An arginine on one of the target's helices stood out at this site, paired with two aspartates of the starting nanobody. The target was a bacterial prephenate dehydratase, an enzyme of phenylalanine biosynthesis. Nothing was measured at the bench: every structure and outcome here was computed.

Target sequence: MSSPPAELAQLTAIHTLGPTGTNCEAAARHYAASRGLSVEIVLHRTLEEGMARVLDDPRSALLGCVVYPDLHGLVFPYLDRMVLADQFLFDTFPMLLAAREPGVRPTRVASHPAPRALVPAGVEVVLATSNAAAARSCAAGEVDGCITTRPAAEANGLAILVDHGPVPMGFTIHAHRALARRAA

Starting nanobody: DVQLVESGGGLVQPGGSLRLSCAASGRGFDLLLFGWFRQAPGKAREFVVAIDTKGLTVDAVSLEGRFTISRDNAKNTVYLQINSLRPEDTAVYYCASVYDRFVEDIDDERSYMYWGQGTLVTVSS

Predicted complex (target, then binder):
Amino acid sequence: MSSPPAELAQLTAIHTLGPTGTNCEAAARHYAASRGLSVEIVLHRTLEEGMARVLDDPRSALLGCVVYPDLHGLVFPYLDRMVLADQFLFDTFPMLLAAREPGVRPTRVASHPAPRALVPAGVEVVLATSNAAAARSCAAGEVDGCITTRPAAEANGLAILVDHGPVPMGFTIHAHRALARRAA
Amino acid sequence: DVQLVESGGGLVQPGGSLRLSCAASGRGFDLLLFGWFRQAPGKAREFVVAIDTKGLTVDAVSLEGRFTISRDNAKNTVYLQINSLRPEDTAVYYCASVYDRFVEDIDDERSYMYWGQGTLVTVSS
């Protein structure tokens, strides 16, 4: 049985993984807006750093991601003080396989590491520093396909070969027990 | 938590070669992308080269392939081979890492979760 979401109207900050532009930041801003919360979004290099700040500030919460390595290590040491107060799905950016011309079958595909598994089996992968860099490499003729985002593909005039669409990802809200009980 | 310790820096002659090491401790080495950055005196820290969890690499175009990254998963160690050293390569070299599913721009230092303290490479004239 799922717990009902806690009402966290007293929060002043949500801490999560940075840098600016991450899915965690986007999820935090979405959560605050959808719940009418007036909070500062504070970004950290790791969720562990964020939790250290949350533990010292009863009016803050941590936003986690279900695929964060060792997320349980942020939960069990603090069971006496913290609770998983909410959880939600948030769609990540859609990913595309793109090329300079429609209907081609690329043999060398530029990709950032995160979406790399979307490159077809048996196709050479060329590592790109970003989704935007992958699209530019394809447009420049350095490779014949790329895994990228729709804005990057459009900015580079690329044809869409496959639209993998948005992928829902799970996010968690960890708050102080005292705050969560009062909100309920 | 991941801790990174660089070693292997020192004084080298122009045209020489040097191999830097980055020993990683903590969990999840096989989930980490590693990058090397460098900071020359009076300059901003800059991207050198990175290696992902599958062993694919990308380097800064301006470095002309003189910098080769490798990883040894059995030893939890990452290496930077620097060839044809030039005086402008004089810098403190930093190892950095991030879980590859969370990296944004690989060449942006803000994308990295864990950093070593650096090792100095000096190329004498």
């Amino acid at each position: 049985m799922s717990s009902p979401p806690a009402e966290l109207a007293q929060l002043t900050a949500i801490h999560t993984l940075g840098p600016t532009g991450t899915n965690c930041e986007a999820a935090a801003r979405h959560y605050a807006a959808s719940r009418g919360l007036s909070v500062e979004i504070v970004l950290h290099r790791t969720l562990e750093e964020g939790m250290a700040r949350v533990l010292d500030d009863p009016r803050s919460a941590l936003l986690g991601c279900v695929v964060y390595p060792d997320l349980h290590g942020l939960v069990f040491p603090y069971l006496d003080r913290m609770v998983l107060a909410d959880q939600f799905l948030f769609d990540t950016f859609p990913m595309l396989l793109a090329a300079r011309e429609p209907g081609v079958r690329p043999t060398r595909v530029a990709s950032h590491p995160a979406p790399r598994a979307l490159v077809p089996a048996g196709v050479e992968v060329v590592l790109a520093t970003s989704n935007a860099a992958a699209a530019r490499s394809c447009a420049a003729g350095e490779v014949d396909g790329c895994i990228t985002t729709r804005p990057a593909a459009e900015a580079n005039g690329l044809a869409i070969l496959v639209d993998h669409g948005p992928v829902p990802m799970g996010f968690t809200i960890h708050a102080h027990r005292a705050l969560a009980r009062r909100a309920a | 938590d991941v801790q990174l310790v660089e070693s292997g820096g020192g004084l080298v002659q122009p045209g020489g070669s040097l191999r830097l090491s980055c020993a990683a401790s903590g969990r999840g080495f096989d989930l980490l992308l590693f990058g090397w950055f460098r900071q020359a005196p009076g300059k901003a820290r800059e991207f050198v080269v990175a290696i992902d969890t599958k062993g694919l690499t990308v380097d800064a175009v301006s470095l002309e392939g003189r910098f080769t990254i490798s990883r040894d998963n059995a030893k939890n160690t990452v290496y930077l081979q620097i060839n044809s050293l030039r005086p402008e390569d004089t810098a403190v070299y930093y190892c950095a890492s991030v879980y590859d599913r969370f990296v944004e721009d690989i060449d942006d230092e803000r994308s990295y979760m864990y950093w070593g303290q650096g090792t100095l490479v000096t190329v004498s004239s």

I number each chain sequentially, without an antibody scheme. The arginine was target Arg116, and its binder partners were Asp52 in CDR2 and Asp100 in CDR3. Further along CDR3, Phe102 lay against target Leu17, Cys65, Val67 and Tyr68, and the loop's backbone hydrogen-bonded to target His112 and Thr129.

Predicted binding deteriorated sharply after D105G. Binder Asp105, in CDR3, had only grazed target Thr129 and Ser130, and glycine did the same, so the local contacts did not explain the loss. The binder's Arg45 did come near the target's Arg45, an unfavorable pairing of charges, and I suspect glycine also loosened the loop. The starting design remained the running best.

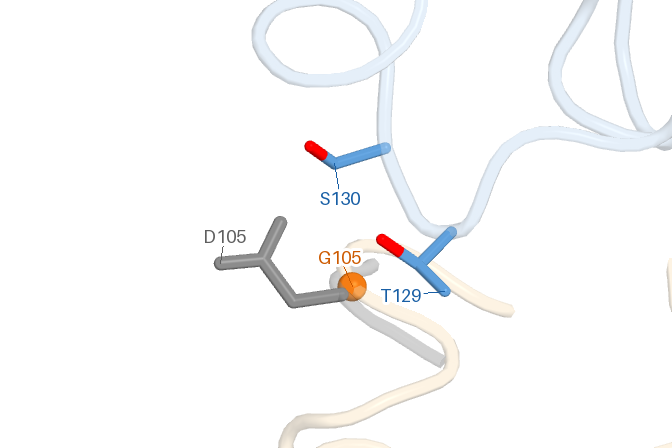
D105G beside target Thr129 and Ser130, with the old side chain in gray, the new residue in orange and target residues in blue. Each close-up shows one of several predicted models, with close polar atoms joined by dashes; some don't hold up in repeat predictions, and the text doesn't count them.

Checked in silico, E104D with M113Q looked like a severe downgrade. In CDR3, Glu104 had rested on target Pro19 and Thr22 while its backbone bonded to His112, and Met113 had covered target Leu17 and Thr46. The mutant could not be placed reliably. Aspartate has less reach and glutamine is more polar, so either replacement could have been responsible.

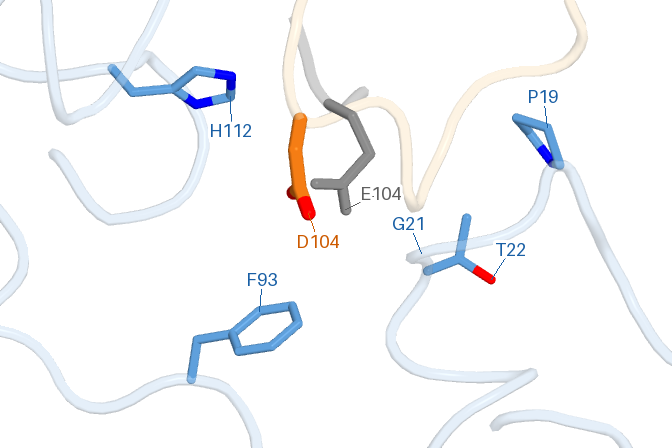
E104D with target Pro19, Thr22, Phe93 and His112.

I'd call R101F a predicted winner for binding the target. Binder Arg101 had touched target Val67, whereas phenylalanine at this CDR3 position reached both Val67 and Pro69. An aromatic ring probably suited that nonpolar patch better than a charged group. Although binder Arg110 lost contact with target Pro19, this mutant became the running best.

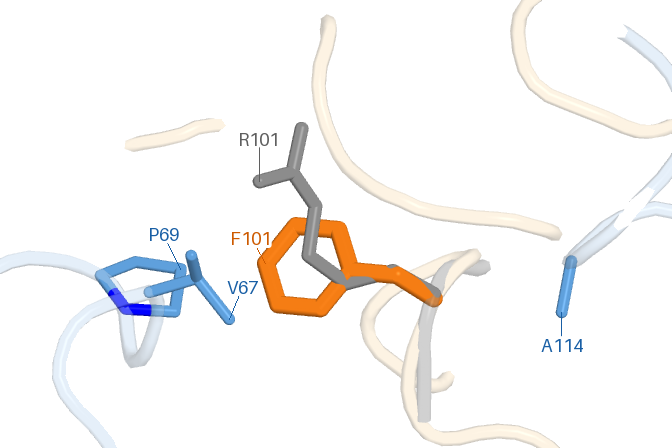
R101F with target Val67, Pro69 and Ala114.

Modelled binding fell steeply after D52Y with F101L. Binder Tyr52 touched target Pro113 but gave up the aspartate's salt bridge to Arg116 and its contact with Leu127. Its CDR2 neighbors Thr53 and Lys54 also let go of that arginine, as though the bulky ring had displaced the loop. Meanwhile binder Leu101 kept target Val67 but lost Pro69, so I could not assign the damage to one replacement.

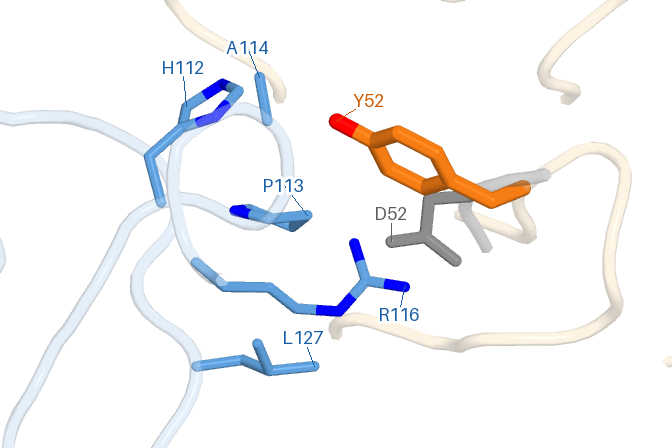
D52Y with target His112, Pro113, Arg116 and Leu127.

D100R with Y114D looked like a major downgrade in the calculation, with no dependable binding pose. Binder Asp100 had formed a salt bridge with target Arg116, and binder Tyr114, at the end of CDR3, had leaned on target Thr46. Setting one arginine opposite another plausibly caused repulsion, though the exchange of a ring for a carboxylate may have contributed.

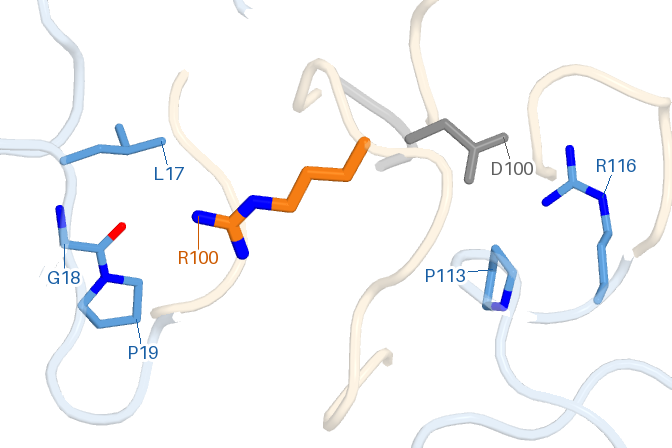
D100R, laid onto the earlier design's pose, with target Leu17, Pro19, Pro113 and Arg116.

I'd call Y112S a heavy loser for predicted binding. Binder Tyr112 had merely brushed target Arg45, yet the serine mutant had no trustworthy placement. So slight a contact hardly explained that result. My guess is that the ring supported the fold of CDR3 from within the nanobody.

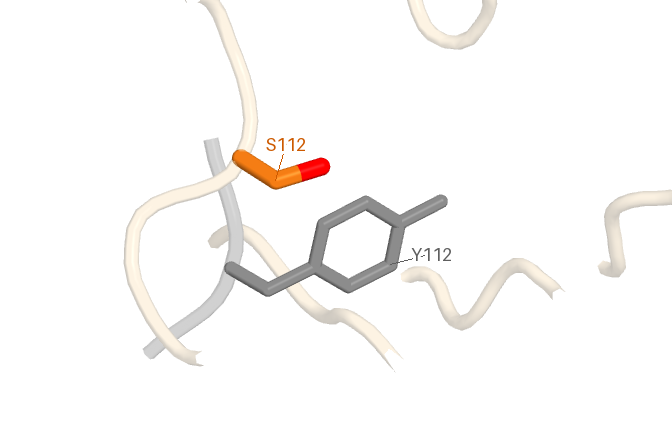
Y112S, with no target residue close enough to be drawn.

Computed binding remained comparable after D105E with Y114N. Binder Glu105 skimmed target Thr129 and Ser130 just as aspartate had, while binder Asn114 lost the tyrosine's contact with target Thr46 and found no lasting substitute. That contact was apparently dispensable, unless the two replacements offset each other. The running best still carried only R101F.

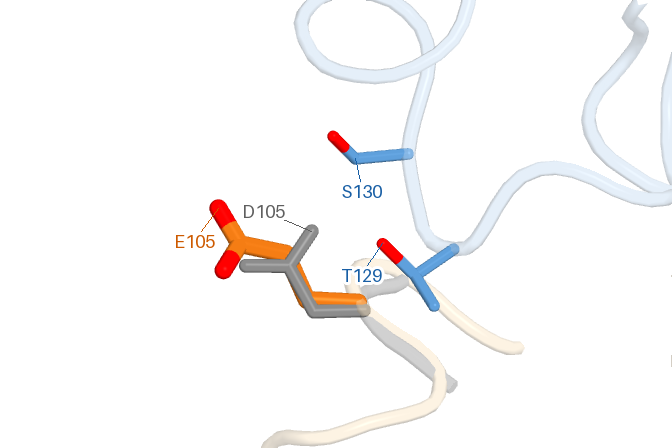
D105E with target Thr129 and Ser130.

In silico, L33S with D52P looked like a large downgrade. Binder Leu33, in CDR1, had sat at the fringe of target Pro113, and binder Asp52 had engaged target Arg116 and Leu127. No convincing complex emerged. Proline removed the charge needed for the salt bridge and may have distorted CDR2, while serine may have removed nonpolar support beneath the loops.

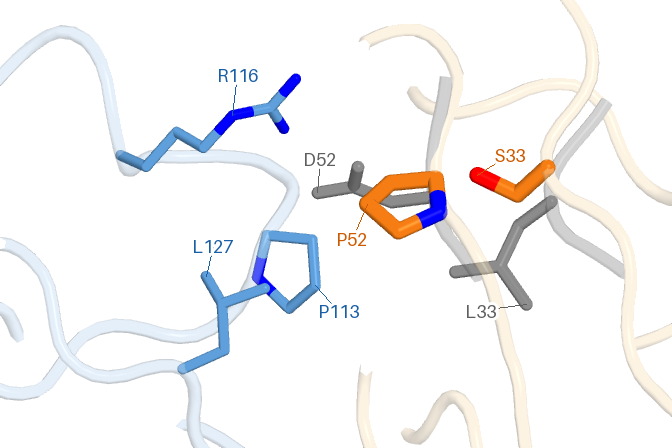
D52P and L33S with target Pro113, Arg116 and Leu127.

I'd count L33V with Y99P a loser by a wide margin in the prediction. The direct contacts looked much the same, with binder residue 33 still grazing target Pro113 and binder residue 99, in CDR3, still against target Pro69. Elsewhere, binder Met113 gained contacts with target Arg45 and Tyr68, and binder Asp100 lost its salt bridge. This suggested a rearranged CDR3, although neither replacement was tested alone.

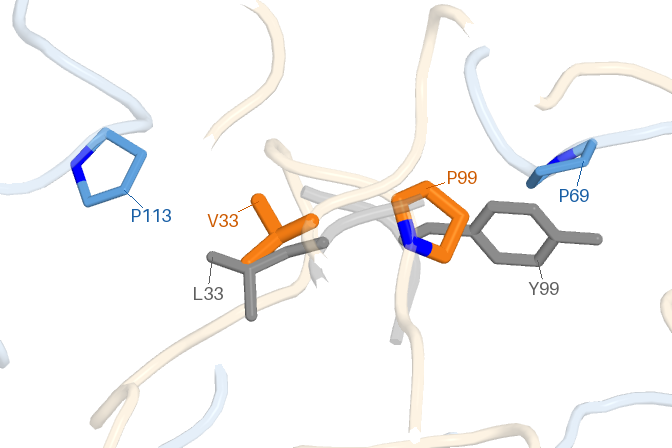
Y99P and L33V with target Pro69 and Pro113.

Predicted binding improved after D100V with D105S. Binder Val100 traded the salt bridge to target Arg116 for nonpolar contact with Pro113, while binder Ser105 stayed at the edge of target Thr129 and Ser130. Binder Arg110 regained target Pro19, and binder Thr53 lost its hydrogen bond to target Arg116. Covering the proline ring may have been worth more than a second acid on the arginine, but serine could share the credit. Both replacements joined R101F in the running best.

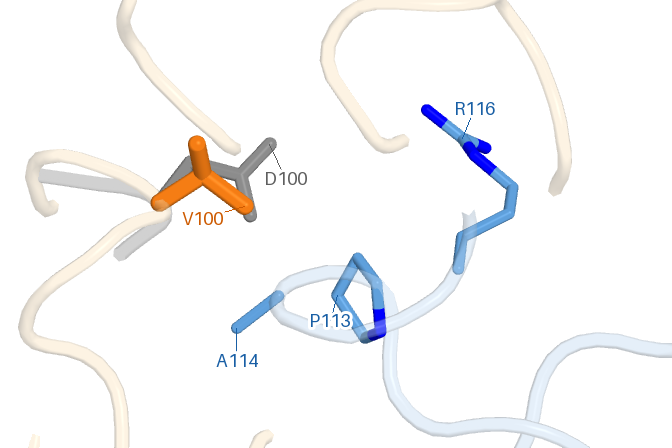
D100V with target Pro113, Ala114 and Arg116.

S105E with D107P came out of the calculation as a steep downgrade, without a credible pose. Binder Ser105 had been peripheral, whereas Asp107, also in CDR3, had lain against target Thr129. Glutamate had been tolerated at position 105 earlier, so I suspect the proline. It could have strained the backbone beside binder Ile106, which made a main-chain hydrogen bond with that same threonine.

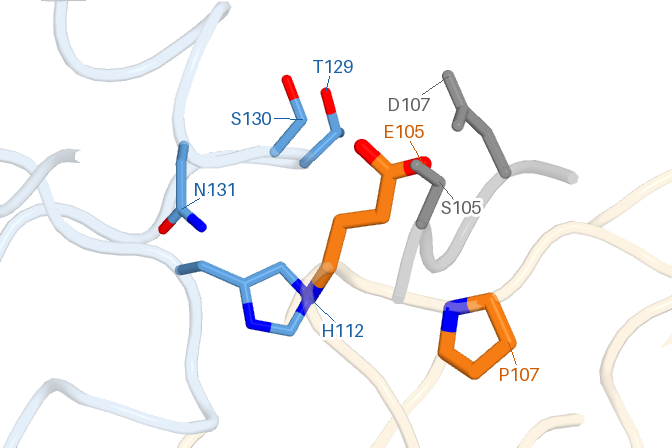
S105E and D107P with target His112, Thr129, Ser130 and Asn131.

I'd call V100Y with D107Y a big loser for modelled binding. Binder Tyr100 reached target Ala114 as well as Pro113, and binder Tyr107 kept the contact with target Thr129. However, the backbone of binder Glu104 lost its hydrogen bond to target His112. Accommodating one or both large rings may have pushed the loop out of register.

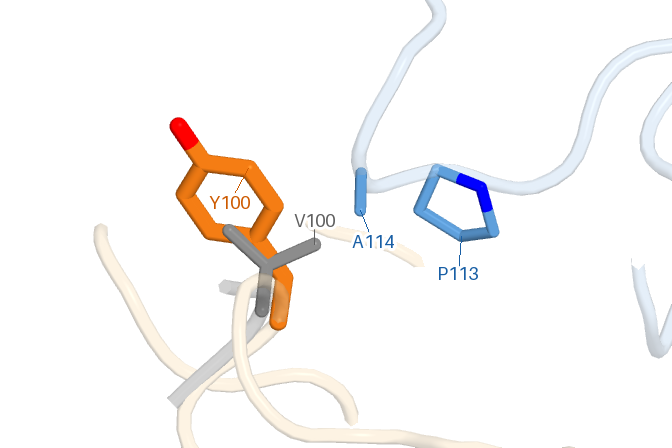
V100Y with target Pro113 and Ala114.

Computed binding improved after T53S with V100P. Binder Ser53, in CDR2, gave up a marginal contact with target Arg116, and binder Pro100 stayed on target Pro113. The gains lay elsewhere: binder Leu33 settled onto that proline, and binder Glu104 met target Ser130 and hydrogen-bonded to the backbone of Asn131. In exchange, binder Asp52 left target Pro113 and binder Ile106 left target Leu127. Proline may have held CDR3 in a favorable shape, though its effect was not separated from the serine's. Both went into the running best.

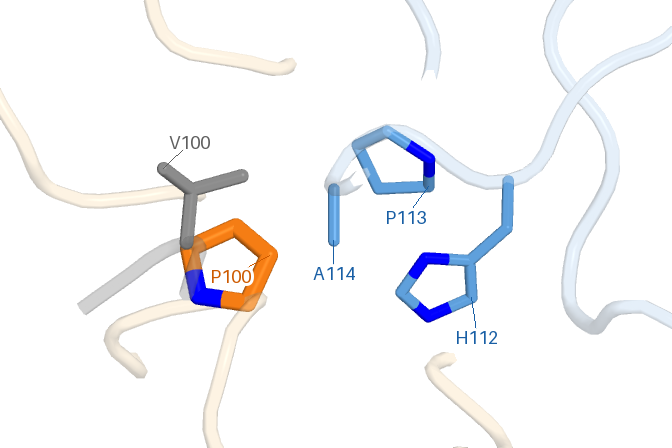
V100P with target His112, Pro113 and Ala114.

Checked computationally, M113F looked like a downgrade. Binder Phe113 kept the methionine's contacts with target Leu17 and Thr46 and added Tyr68, but binder Glu104 came away from target Ser130 and Asn131. The rigid ring probably gained its local contact at the expense of the fit further along the loop.

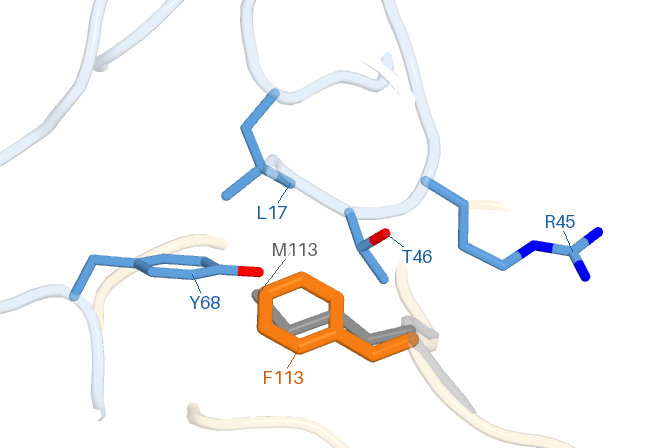
M113F with target Leu17, Arg45, Thr46 and Tyr68.

I'd rate T57R with I106R a decisive loser for expected binding, and the complex could not be modelled with confidence. Binder Thr57, in CDR2, had scarcely met target Leu127. Binder Ile106 had nestled against target Pro113 and Thr129, bonding to the latter backbone to backbone. A long, charged side chain in that snug position seemed the likelier cause, though the two arginines arrived together.

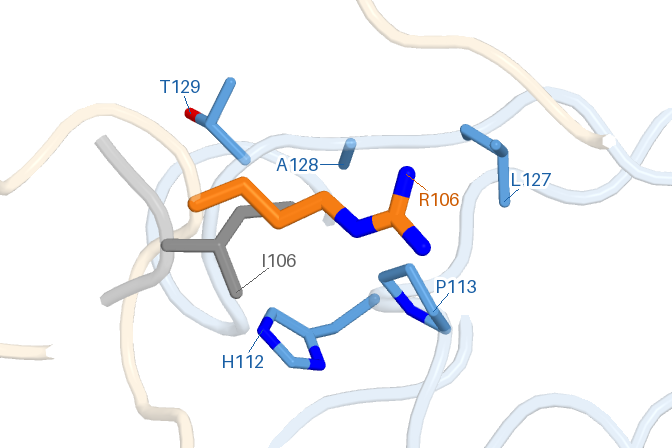
I106R with target His112, Pro113, Leu127 and Thr129.

The best design overall carried T53S, D100P, R101F and D105S relative to the start. It was predicted to bind far better than the starting nanobody, with a confidently modelled interface.

Final nanobody: DVQLVESGGGLVQPGGSLRLSCAASGRGFDLLLFGWFRQAPGKAREFVVAIDSKGLTVDAVSLEGRFTISRDNAKNTVYLQINSLRPEDTAVYYCASVYPFFVESIDDERSYMYWGQGTLVTVSS

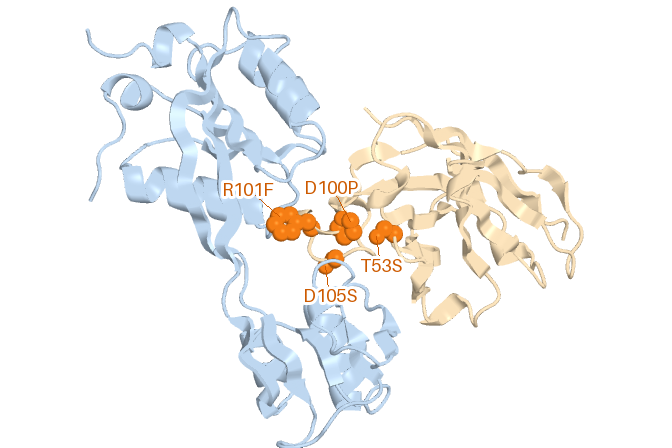
The whole final complex, with the target in pale blue, the binder in pale orange and the side chains that differ from the start as orange spheres.

The predictions favored a binder whose CDR3 covered the target's nonpolar patches: phenylalanine at 101 against target Val67, Phe102 among target Leu17, Cys65 and Tyr68, and flexible methionine at 113 over target Leu17 and Thr46. At binder position 100, compact valine or proline against target Pro113 featured in the improved designs, each alongside another replacement. Those designs also kept binder Val103, Glu104 and Ile106 in place for backbone hydrogen bonds to target His112 and Thr129, and an acid at binder position 52 facing target Arg116.

Within the binder, the predictions argued directly against glycine at 105, serine in place of Tyr112 and phenylalanine at 113. Less certainly, because the replacements came in pairs, they disfavored large side chains at 100, arginine at 106, proline at 99 or 107, shortening Leu33 or Glu104, and giving up Asp52.